The target was a DUF2141 domain-containing protein from Caulobacteraceae.

Target sequence: MLFLAAALLLLTTQAAPADSSVVVTFETGARTGSVMVALYDSEAAYNGGPAVARLAVPADGPVVARFDHLPAGDYAVKAFHDVNGDGRMNANPFGIPIEPYAFSNNAVGNMGPARWAAARFPVSGQTAQTISIR

Starting nanobody, numbered sequentially along the chain rather than by an antibody scheme: QVQLQESGGGLVQSGGSLRLSCAASRNDQAWNNIGWYRQAPGNQRELVASIYNRAINNYVDSVKGRFTISRDIAENTVYLQMNSLNPEDTAVYYCKGSASFGPRVYVYWGKGTQVTVSS

Folding the sequences together gives this model.
């Protein structure tokens, strides 16, 4: 009895399944270049760490990014529209991005990027986001 | 289909060292962003270390100076050298990668390897 309960506990803590997904649809203004998409799986990652996944989606057709094989949890998306195709976010001399950028939940920032608390969304199963990036 | 296999876990005393290995079944440039995550019982899976764009290494603050991530491109293998281990490092360690196919990105996880640090 006791040993079976301990074995079951170890099995239930071994791994969380990674069978969730996120589908992000972007509503763009320009049809040139690519939308550069980054998915973050934690606040620490979102605030200067690495994305769990990245994708560039051409803007000359439907702008849909799909992220599969995700564990359930909280996620956030950062994106910018690389309109000129140089692969980086361009900014004016004051450090303000000159290309469209956006965050999950269509969150907006105050004097900077949207905060994790505003951009985060729960993922369990298939989850969708529609993000305006104009 | 990419498959990841971790090895090198085990039981070690506090202050000890372990080296984890992650072998990938394919040598695909879609593996540009690879890393190590860990999960302790009752916690969410957290990042430990990653290699971004084949060259930029990132570490969570709690392991900086103690852990080193590296990659052997010829052997299609990623390593995590773990020094000065303490009981708070006890977790299942997962190798993670991602691959892009058109508008889709698949995230791949290894099965995990247990690391247990005794006092």
């Amino acid at each position: 009895m006791l040993f079976l309960a301990a074995a079951l506990l170890l099995l239930t803590t071994q791994a969380a399944p990674a069978d969730s997904s996120v589908v992000v649809t972007f509503e763009t203004g320009a049809r040139t270049g690519s939308v550069m998409v980054a998915l973050y799986d934690s606040e620490a990652a979102y605030n200067g760490g690495p994305a769990v996944a990245r994708l560039a989606v051409p803007a000359d057709g439907p702008v849909v990014a799909r992220f599969d094989h995700l564990p359930a949890g909280d996620y956030a998306v950062k994106a910018f529209h690389d309109v000129n195709g140089d692969g980086r976010m361009n900014a004016n001399p004051f450090g303000i991005p000159i290309e469209p950028y956006a965050f999950s939940n269509n969150a907006v920032g105050n004097m900077g990027p949207a905060r994790w608390a505003a951009a985060r969304f729960p993922v369990s199963g298939q989850t969708a986001q529609t993000i305006s990036i104009r | 289909q990419v498959q990841l296999q971790e090895s090198g876990g085990g039981l070690v005393q506090s202050g000890g060292s372990l080296r984890l290995s992650c072998a990938a079944s394919r040598n695909d440039q879609a593996w540009n962003n690879i890393g190590w995550y860990r999960q302790a019982p009752g916690n969410q899976r957290e990042l430990v270390a990653s290699i971004y764009n084949r060259a930029i290494n990132n570490y969570v603050d709690s392991v900086k100076g103690r852990f080193t991530i590296s990659r052997d491109i010829a052997e299609n293998t990623v390593y995590l050298q773990m020094n000065s281990l303490n009981p708070e490092d006890t977790a299942v360690y997962y190798c993670k990668g991602s691959a892009s196919f058109g508008p889709r990105v698949y995230v791949y996880w290894g099965k995990g390897t247990q690391v247990t640090v005794s006092s």

All structures and outcomes were computed, and none was confirmed by experiment.

## Val107 to Trp

Relative to the starting design, the first incumbent, Val107 to Trp made the nanobody a far poorer predicted binder. In CDR3, Val107 had formed a backbone hydrogen bond with target Asp68 and packed against target Leu70. The variant could not be placed with confidence, perhaps because the bulky indole prevented the two backbones from lying together.

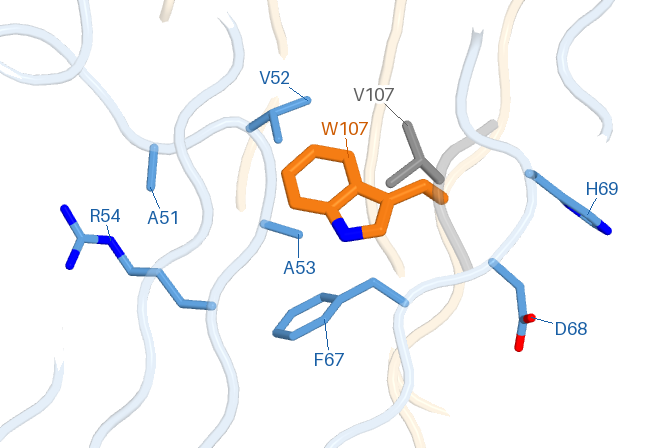
Val107 to Trp, overlaid on the incumbent's pose, with the old side chain in gray, the new one in orange and target residues, including Phe67, Asp68 and His69, in blue. The close-ups each come from a single predicted structure, whose polar contacts are dashed; the text follows the consensus of the predictions, so the two can differ.

## Gly102 to Asp

The CDR3 mutation Gly102 to Asp was predicted to hurt binding severely. The glycine had only grazed target Leu55, and no reliable pose emerged with aspartate. The loop may have needed the backbone freedom of glycine, or a carboxylate may have been unwelcome beside a hydrophobic residue.

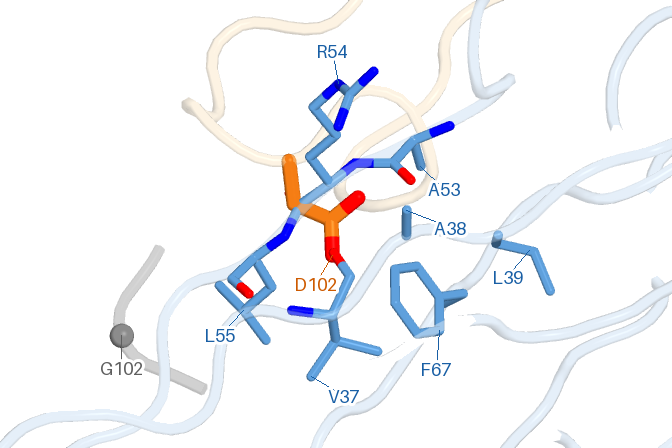
Gly102 to Asp, overlaid on the incumbent's pose, near target Ala53, Arg54 and Leu55.

## Val105 to Glu

The computed verdict on Val105 to Glu was greatly reduced binding. This CDR3 valine had packed against target Leu55 and Phe67 while its backbone hydrogen-bonded to target Arg66 and Asp68. The variant had no dependable pose, plausibly because burying a charge against nonpolar side chains is costly.

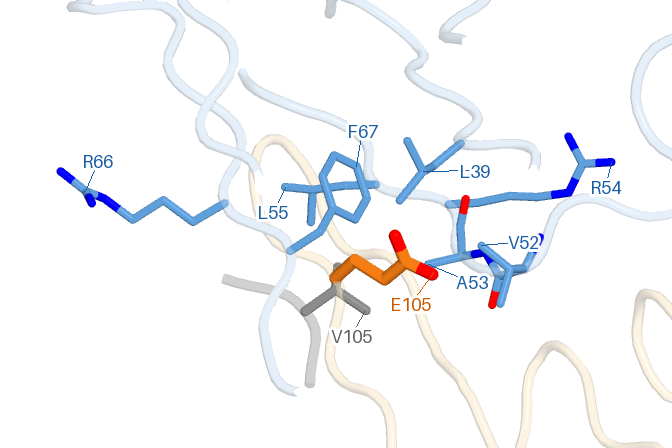
Val105 to Glu, overlaid on the incumbent's pose, with target Leu55, Arg66 and Phe67.

## Tyr52 to Asn

Compared with the incumbent, Tyr52 to Asn gave a better predicted binder. The CDR2 tyrosine had rested against target Arg54, whereas asparagine kept no consistent contact with the target. The contacts alone did not explain the gain, although the large ring may have hindered the fit elsewhere. This variant became the incumbent, and Asn52 was carried forward.

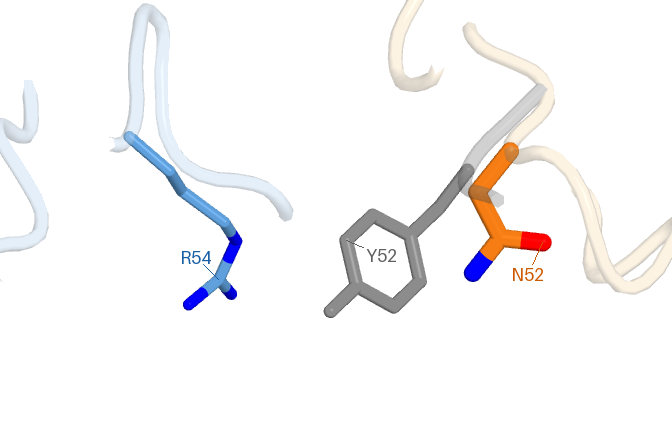
Tyr52 to Asn, with target Arg54.

## Val105 to Arg

As for Val105 to Arg, it was expected to harm binding greatly. Valine's packing on target Leu55 and Phe67 and its backbone hydrogen bonds gave way to an uncertain placement of the binder. Since both charges had now fared badly, the site appeared to require a compact, nonpolar side chain.

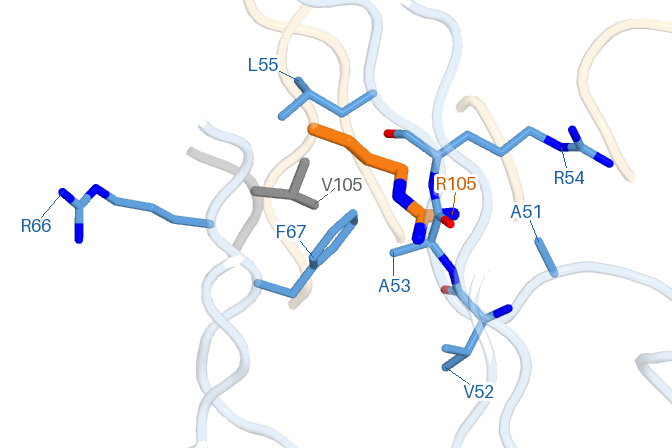
Val105 to Arg, overlaid on the incumbent's pose, with target Ala53, Leu55 and Phe67.

## Ser50 to Asp

For Ser50 to Asp, the prediction was reduced binding. Both the old and the new CDR2 side chain made only slight contact with target Pro50, but the binder shifted its pose. Proline offers a carboxylate no hydrogen bond donor, so the shift may have reflected a charge left without a partner.

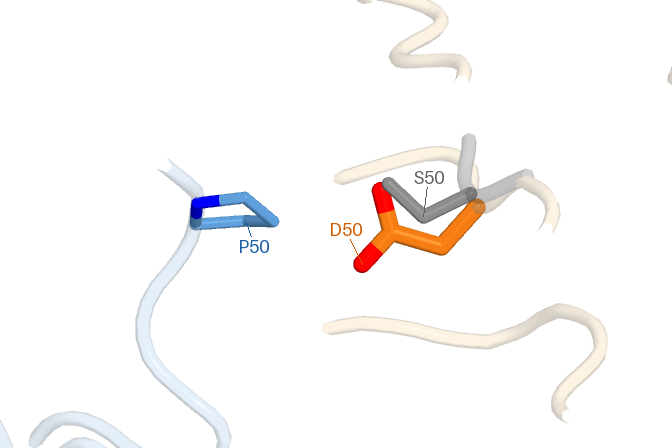
Ser50 to Asp, with the old binder overlaid on the new pose, beside target Pro50.

## Asn58 to Ile

Against the incumbent, Asn58 to Ile yielded a poorer predicted binder. Isoleucine packed on target Pro50, as the CDR2 asparagine had, and the binder's framework Trp109 gained a contact with target Ala18. These contacts did not account for the loss, but added hydrophobicity was evidently not sufficient here.

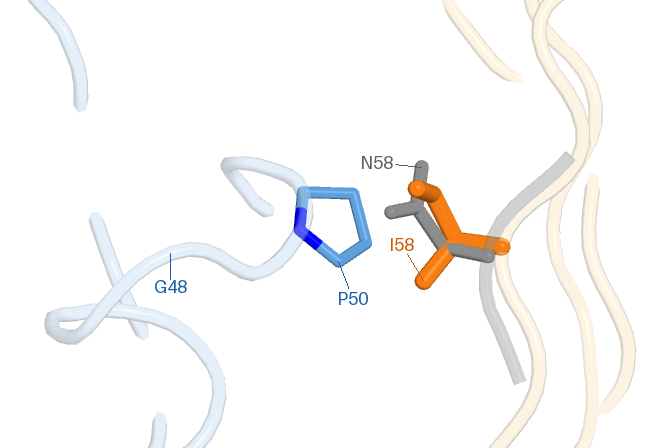
Asn58 to Ile, with target Gly48 and Pro50.

## Ser100 to Arg

Ser100 to Arg, in CDR3, hurt modelled binding severely. The serine had lightly brushed target Arg54 and Leu55, and the variant found no trustworthy pose. A long, positive side chain could have crowded this region and been repelled by Arg54.

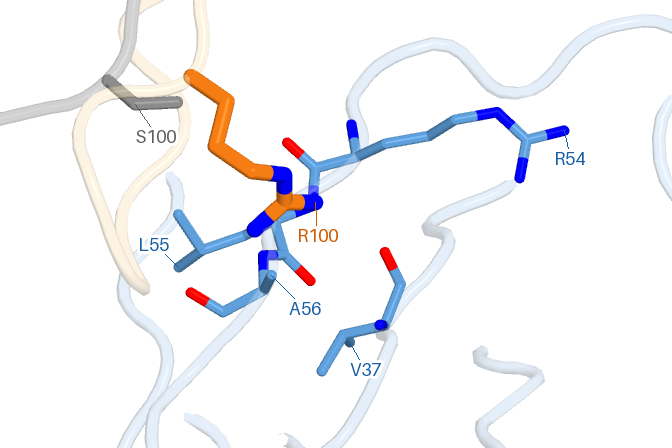
Ser100 to Arg, overlaid on the incumbent's pose, near target Arg54 and Leu55.

## Asn58 to Thr

The verdict on Asn58 to Thr was weaker predicted binding. Packing on target Pro50 again persisted, so no lost contact explained the result. Threonine and isoleucine differ in polarity but both branch at the β-carbon, a shape that may have suited the position poorly.

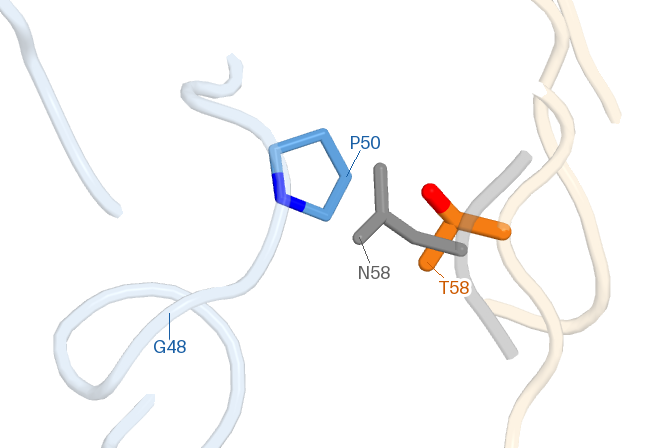
Asn58 to Thr, with target Gly48 and Pro50.

## Asn33 to Glu

Relative to the incumbent, Asn33 to Glu made a poorer binder in the prediction. This CDR1 position was in marginal contact with target Pro50 and Ala51 both before and after the mutation. The contacts gave no clear cause, although neither target side chain could have compensated a longer, charged residue.

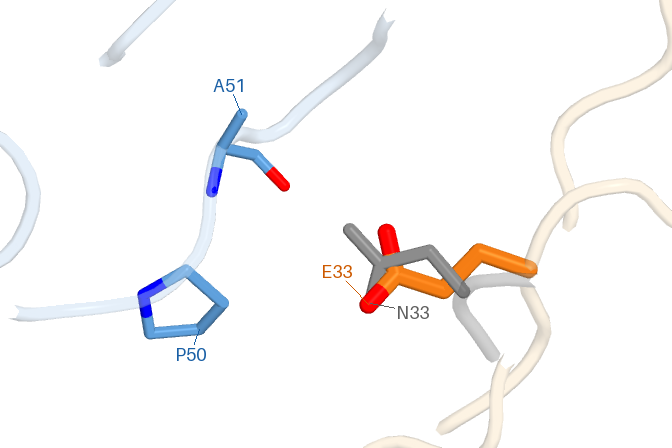
Asn33 to Glu, with target Pro50 and Ala51.

## Val107 to Trp alongside Asn52

Applied to the incumbent carrying Asn52, Val107 to Trp was predicted to hurt binding severely. Here the valine had made hydrogen bonds through its backbone to target Asp68 and His69, and tryptophan again left the pose unresolved. The agreement between the two backgrounds suggested a local limit on bulk.

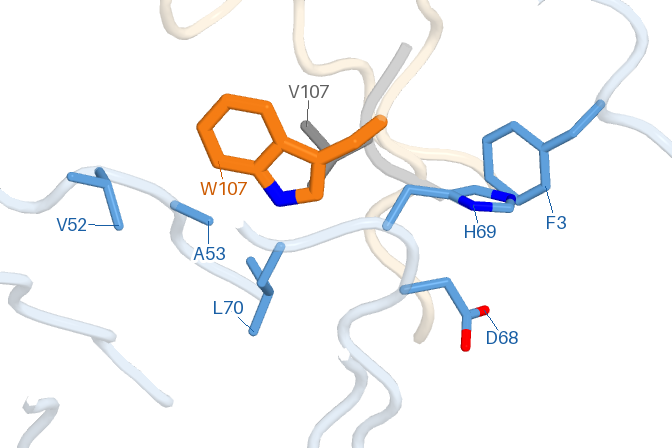
Val107 to Trp, with target Asp68, His69 and Leu70.

## Lys96 to Ser

The computed outcome of Lys96 to Ser was essentially unchanged binding. At the base of CDR3, the lysine had packed on target Val52 and hydrogen-bonded to its backbone, while the shorter serine made no lasting contact. The bond may have done little more than repay the cost of desolvating the lysine. With no gain, the incumbent kept Lys96.

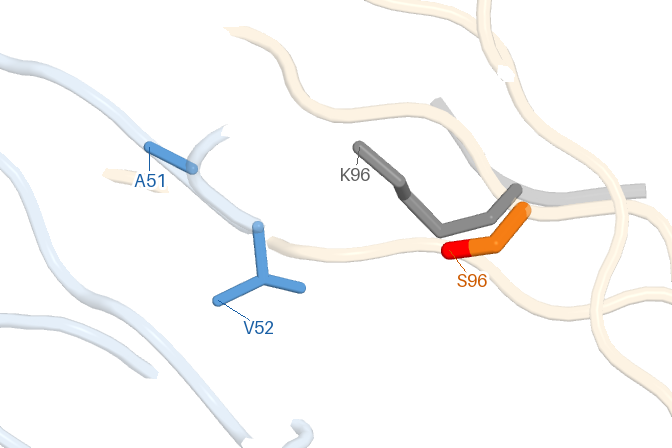
Lys96 to Ser, with target Ala51 and Val52.

## Asn33 to His

Set against the incumbent, Asn33 to His produced a much poorer predicted binder. Asparagine had only skimmed target Pro50 and Ala51, yet the histidine variant could not be positioned reliably. The ring may have been too large for the gap, or may have disturbed the binder's own loops.

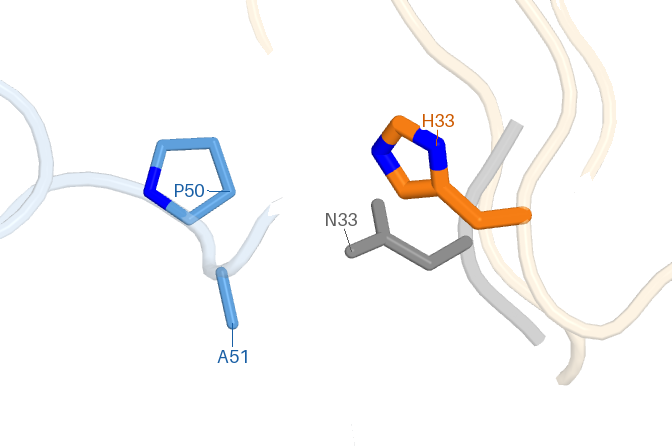
Asn33 to His, with target Pro50 and Ala51.

## Arg104 to Lys

Turning to Arg104 to Lys, the mutation was expected to impair binding greatly. The CDR3 arginine had formed a salt bridge with target Asp68 and packed against target Arg66 despite their like charges. Lysine preserved the charge but gave no convincing pose. The flat guanidinium group probably mattered, since it can stack on another arginine and offer a carboxylate two hydrogen bonds.

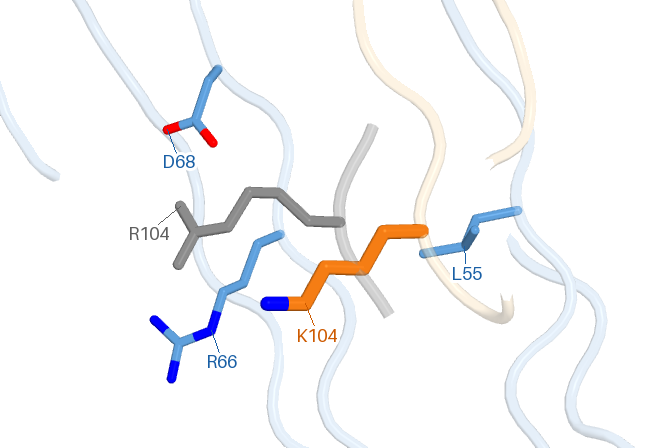
Arg104 to Lys, overlaid on the incumbent's pose, with target Arg66 and Asp68.

## Asn33 to Leu

The modelled verdict on Asn33 to Leu was sharply reduced binding. Asparagine's slight contact with target Pro50 and Ala51 gave way to an uncertain pose, although leucine might have seemed a match for these nonpolar residues. With glutamate, histidine and leucine all inferior, the position appeared to favor a small, neutral, polar residue, for reasons the contacts did not reveal.

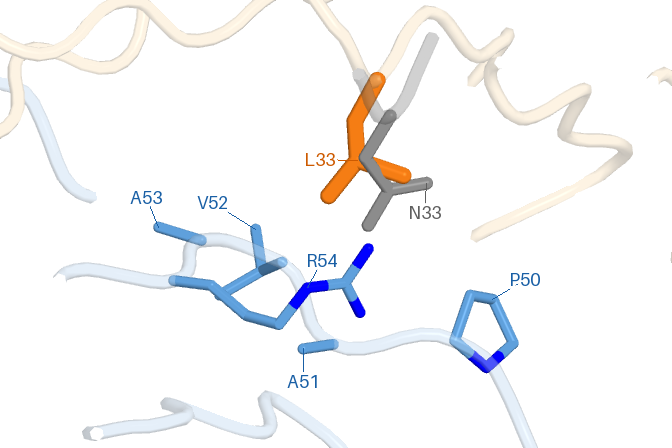
Asn33 to Leu, with target Pro50, Ala51 and Val52.

## Val105 to Glu alongside Asn52

Relative to the incumbent carrying Asn52, Val105 to Glu made a far poorer predicted binder. As before, no well-defined pose remained once the valine lying against target Leu55 and Phe67 was replaced. The mutation in CDR2 had apparently done nothing to make this patch tolerate a charge.

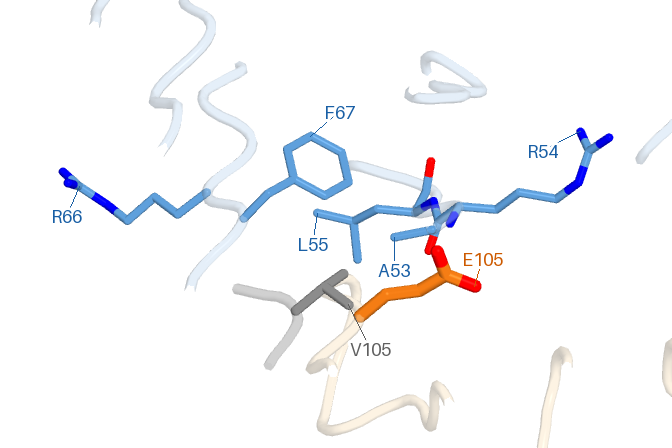
Val105 to Glu, overlaid on the incumbent's pose, with target Ala53, Leu55 and Phe67.

## Asn58 to Phe

As for Asn58 to Phe, it was predicted to help binding greatly. Asparagine had packed only on target Pro50, whereas phenylalanine covered Gly49 as well. In the binder's framework, Tyr37 gained packing on target Asp41, and Gln114 on target Thr12. An aromatic face lies well against proline and the exposed backbone of glycine, which may explain why it succeeded where the β-branched residues had not. This variant became the incumbent, carrying both Asn52 and Phe58.

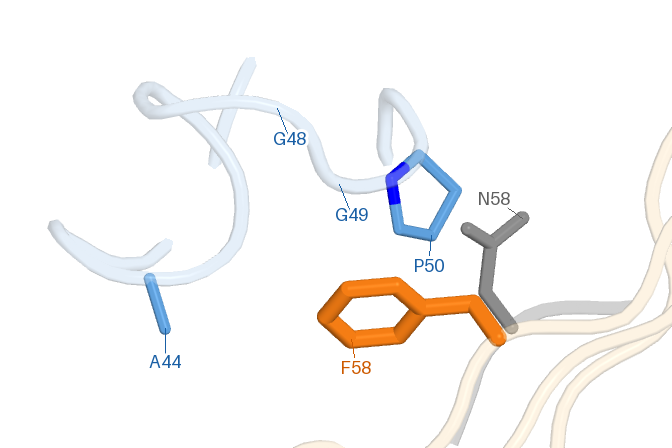
Asn58 to Phe, with target Ala44, Gly48, Gly49 and Pro50.

## Val105 to Leu

For Val105 to Leu, the computed verdict was greatly reduced binding. In the incumbent, valine had packed on target Ala53, Leu55 and Phe67 and kept its backbone bonds to target Arg66 and Asp68. Leucine is also nonpolar and only one carbon larger, yet it yielded no reliable pose. All three replacements tried here were longer than valine and lacked its strand-favoring β-branch, so shape probably mattered as well as polarity.

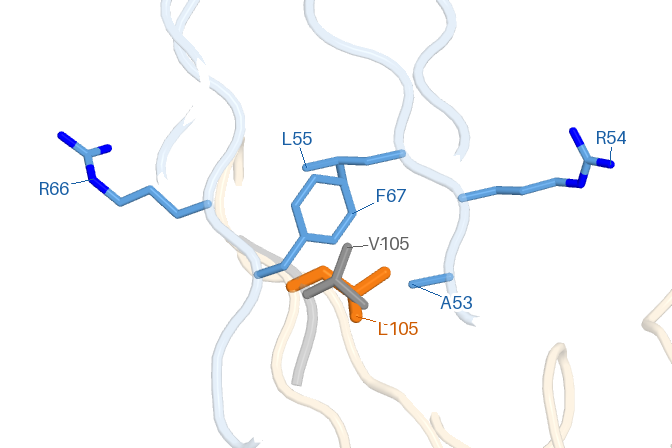
Val105 to Leu, with target Ala53, Leu55 and Phe67.

## What the predictions favored

The best design combined Tyr52 to Asn with Asn58 to Phe. It was predicted to bind far better than the starting nanobody, although its modelled interface was only moderately confident.

Final sequence: QVQLQESGGGLVQSGGSLRLSCAASRNDQAWNNIGWYRQAPGNQRELVASINNRAINFYVDSVKGRFTISRDIAENTVYLQMNSLNPEDTAVYYCKGSASFGPRVYVYWGKGTQVTVSS

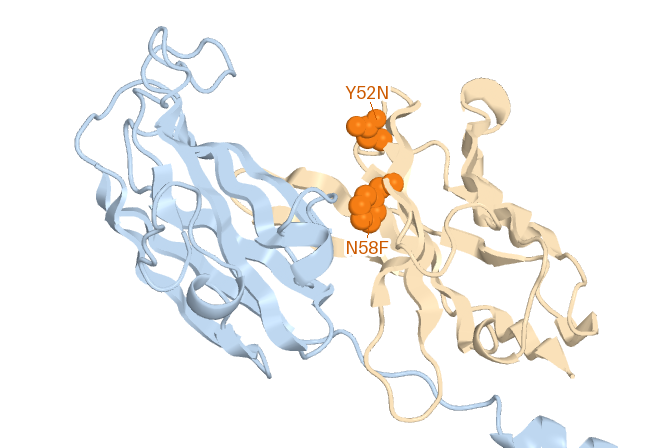
The final complex, with the target in pale blue, the binder in pale orange and the side chains that differ from the start as orange spheres.

The core of the modelled interface was CDR3 residues 103 to 107, which ran along target Arg66 to His69 and were held by backbone hydrogen bonds. Here the predictions favored arginine at binder position 104 to engage target Asp68 and Arg66, valine at 105 to fit against target Ala53, Leu55 and Phe67, and valine over tryptophan at 107. Even the conservative changes to Lys104 and Leu105 were strongly disfavored. The binder's Pro103 and Tyr106 also contributed contacts, as did framework residues including Tyr37, Arg45, Leu47 and Trp109, but none of these was varied.

A second patch centered on target Gly49 and Pro50, where the predictions favored an aromatic ring at binder position 58 over asparagine, isoleucine or threonine. Binder position 52 did better with asparagine than with tyrosine, while 96 accepted either lysine or serine.

At the lightly touching positions, the predictions favored keeping the binder's small, neutral Asn33, Ser50, Ser100 and Gly102. Overall, they argued against new charges beside the target's nonpolar residues and against added bulk along CDR3, and favored an extended nonpolar contact only as a flat ring over the target's glycine and proline.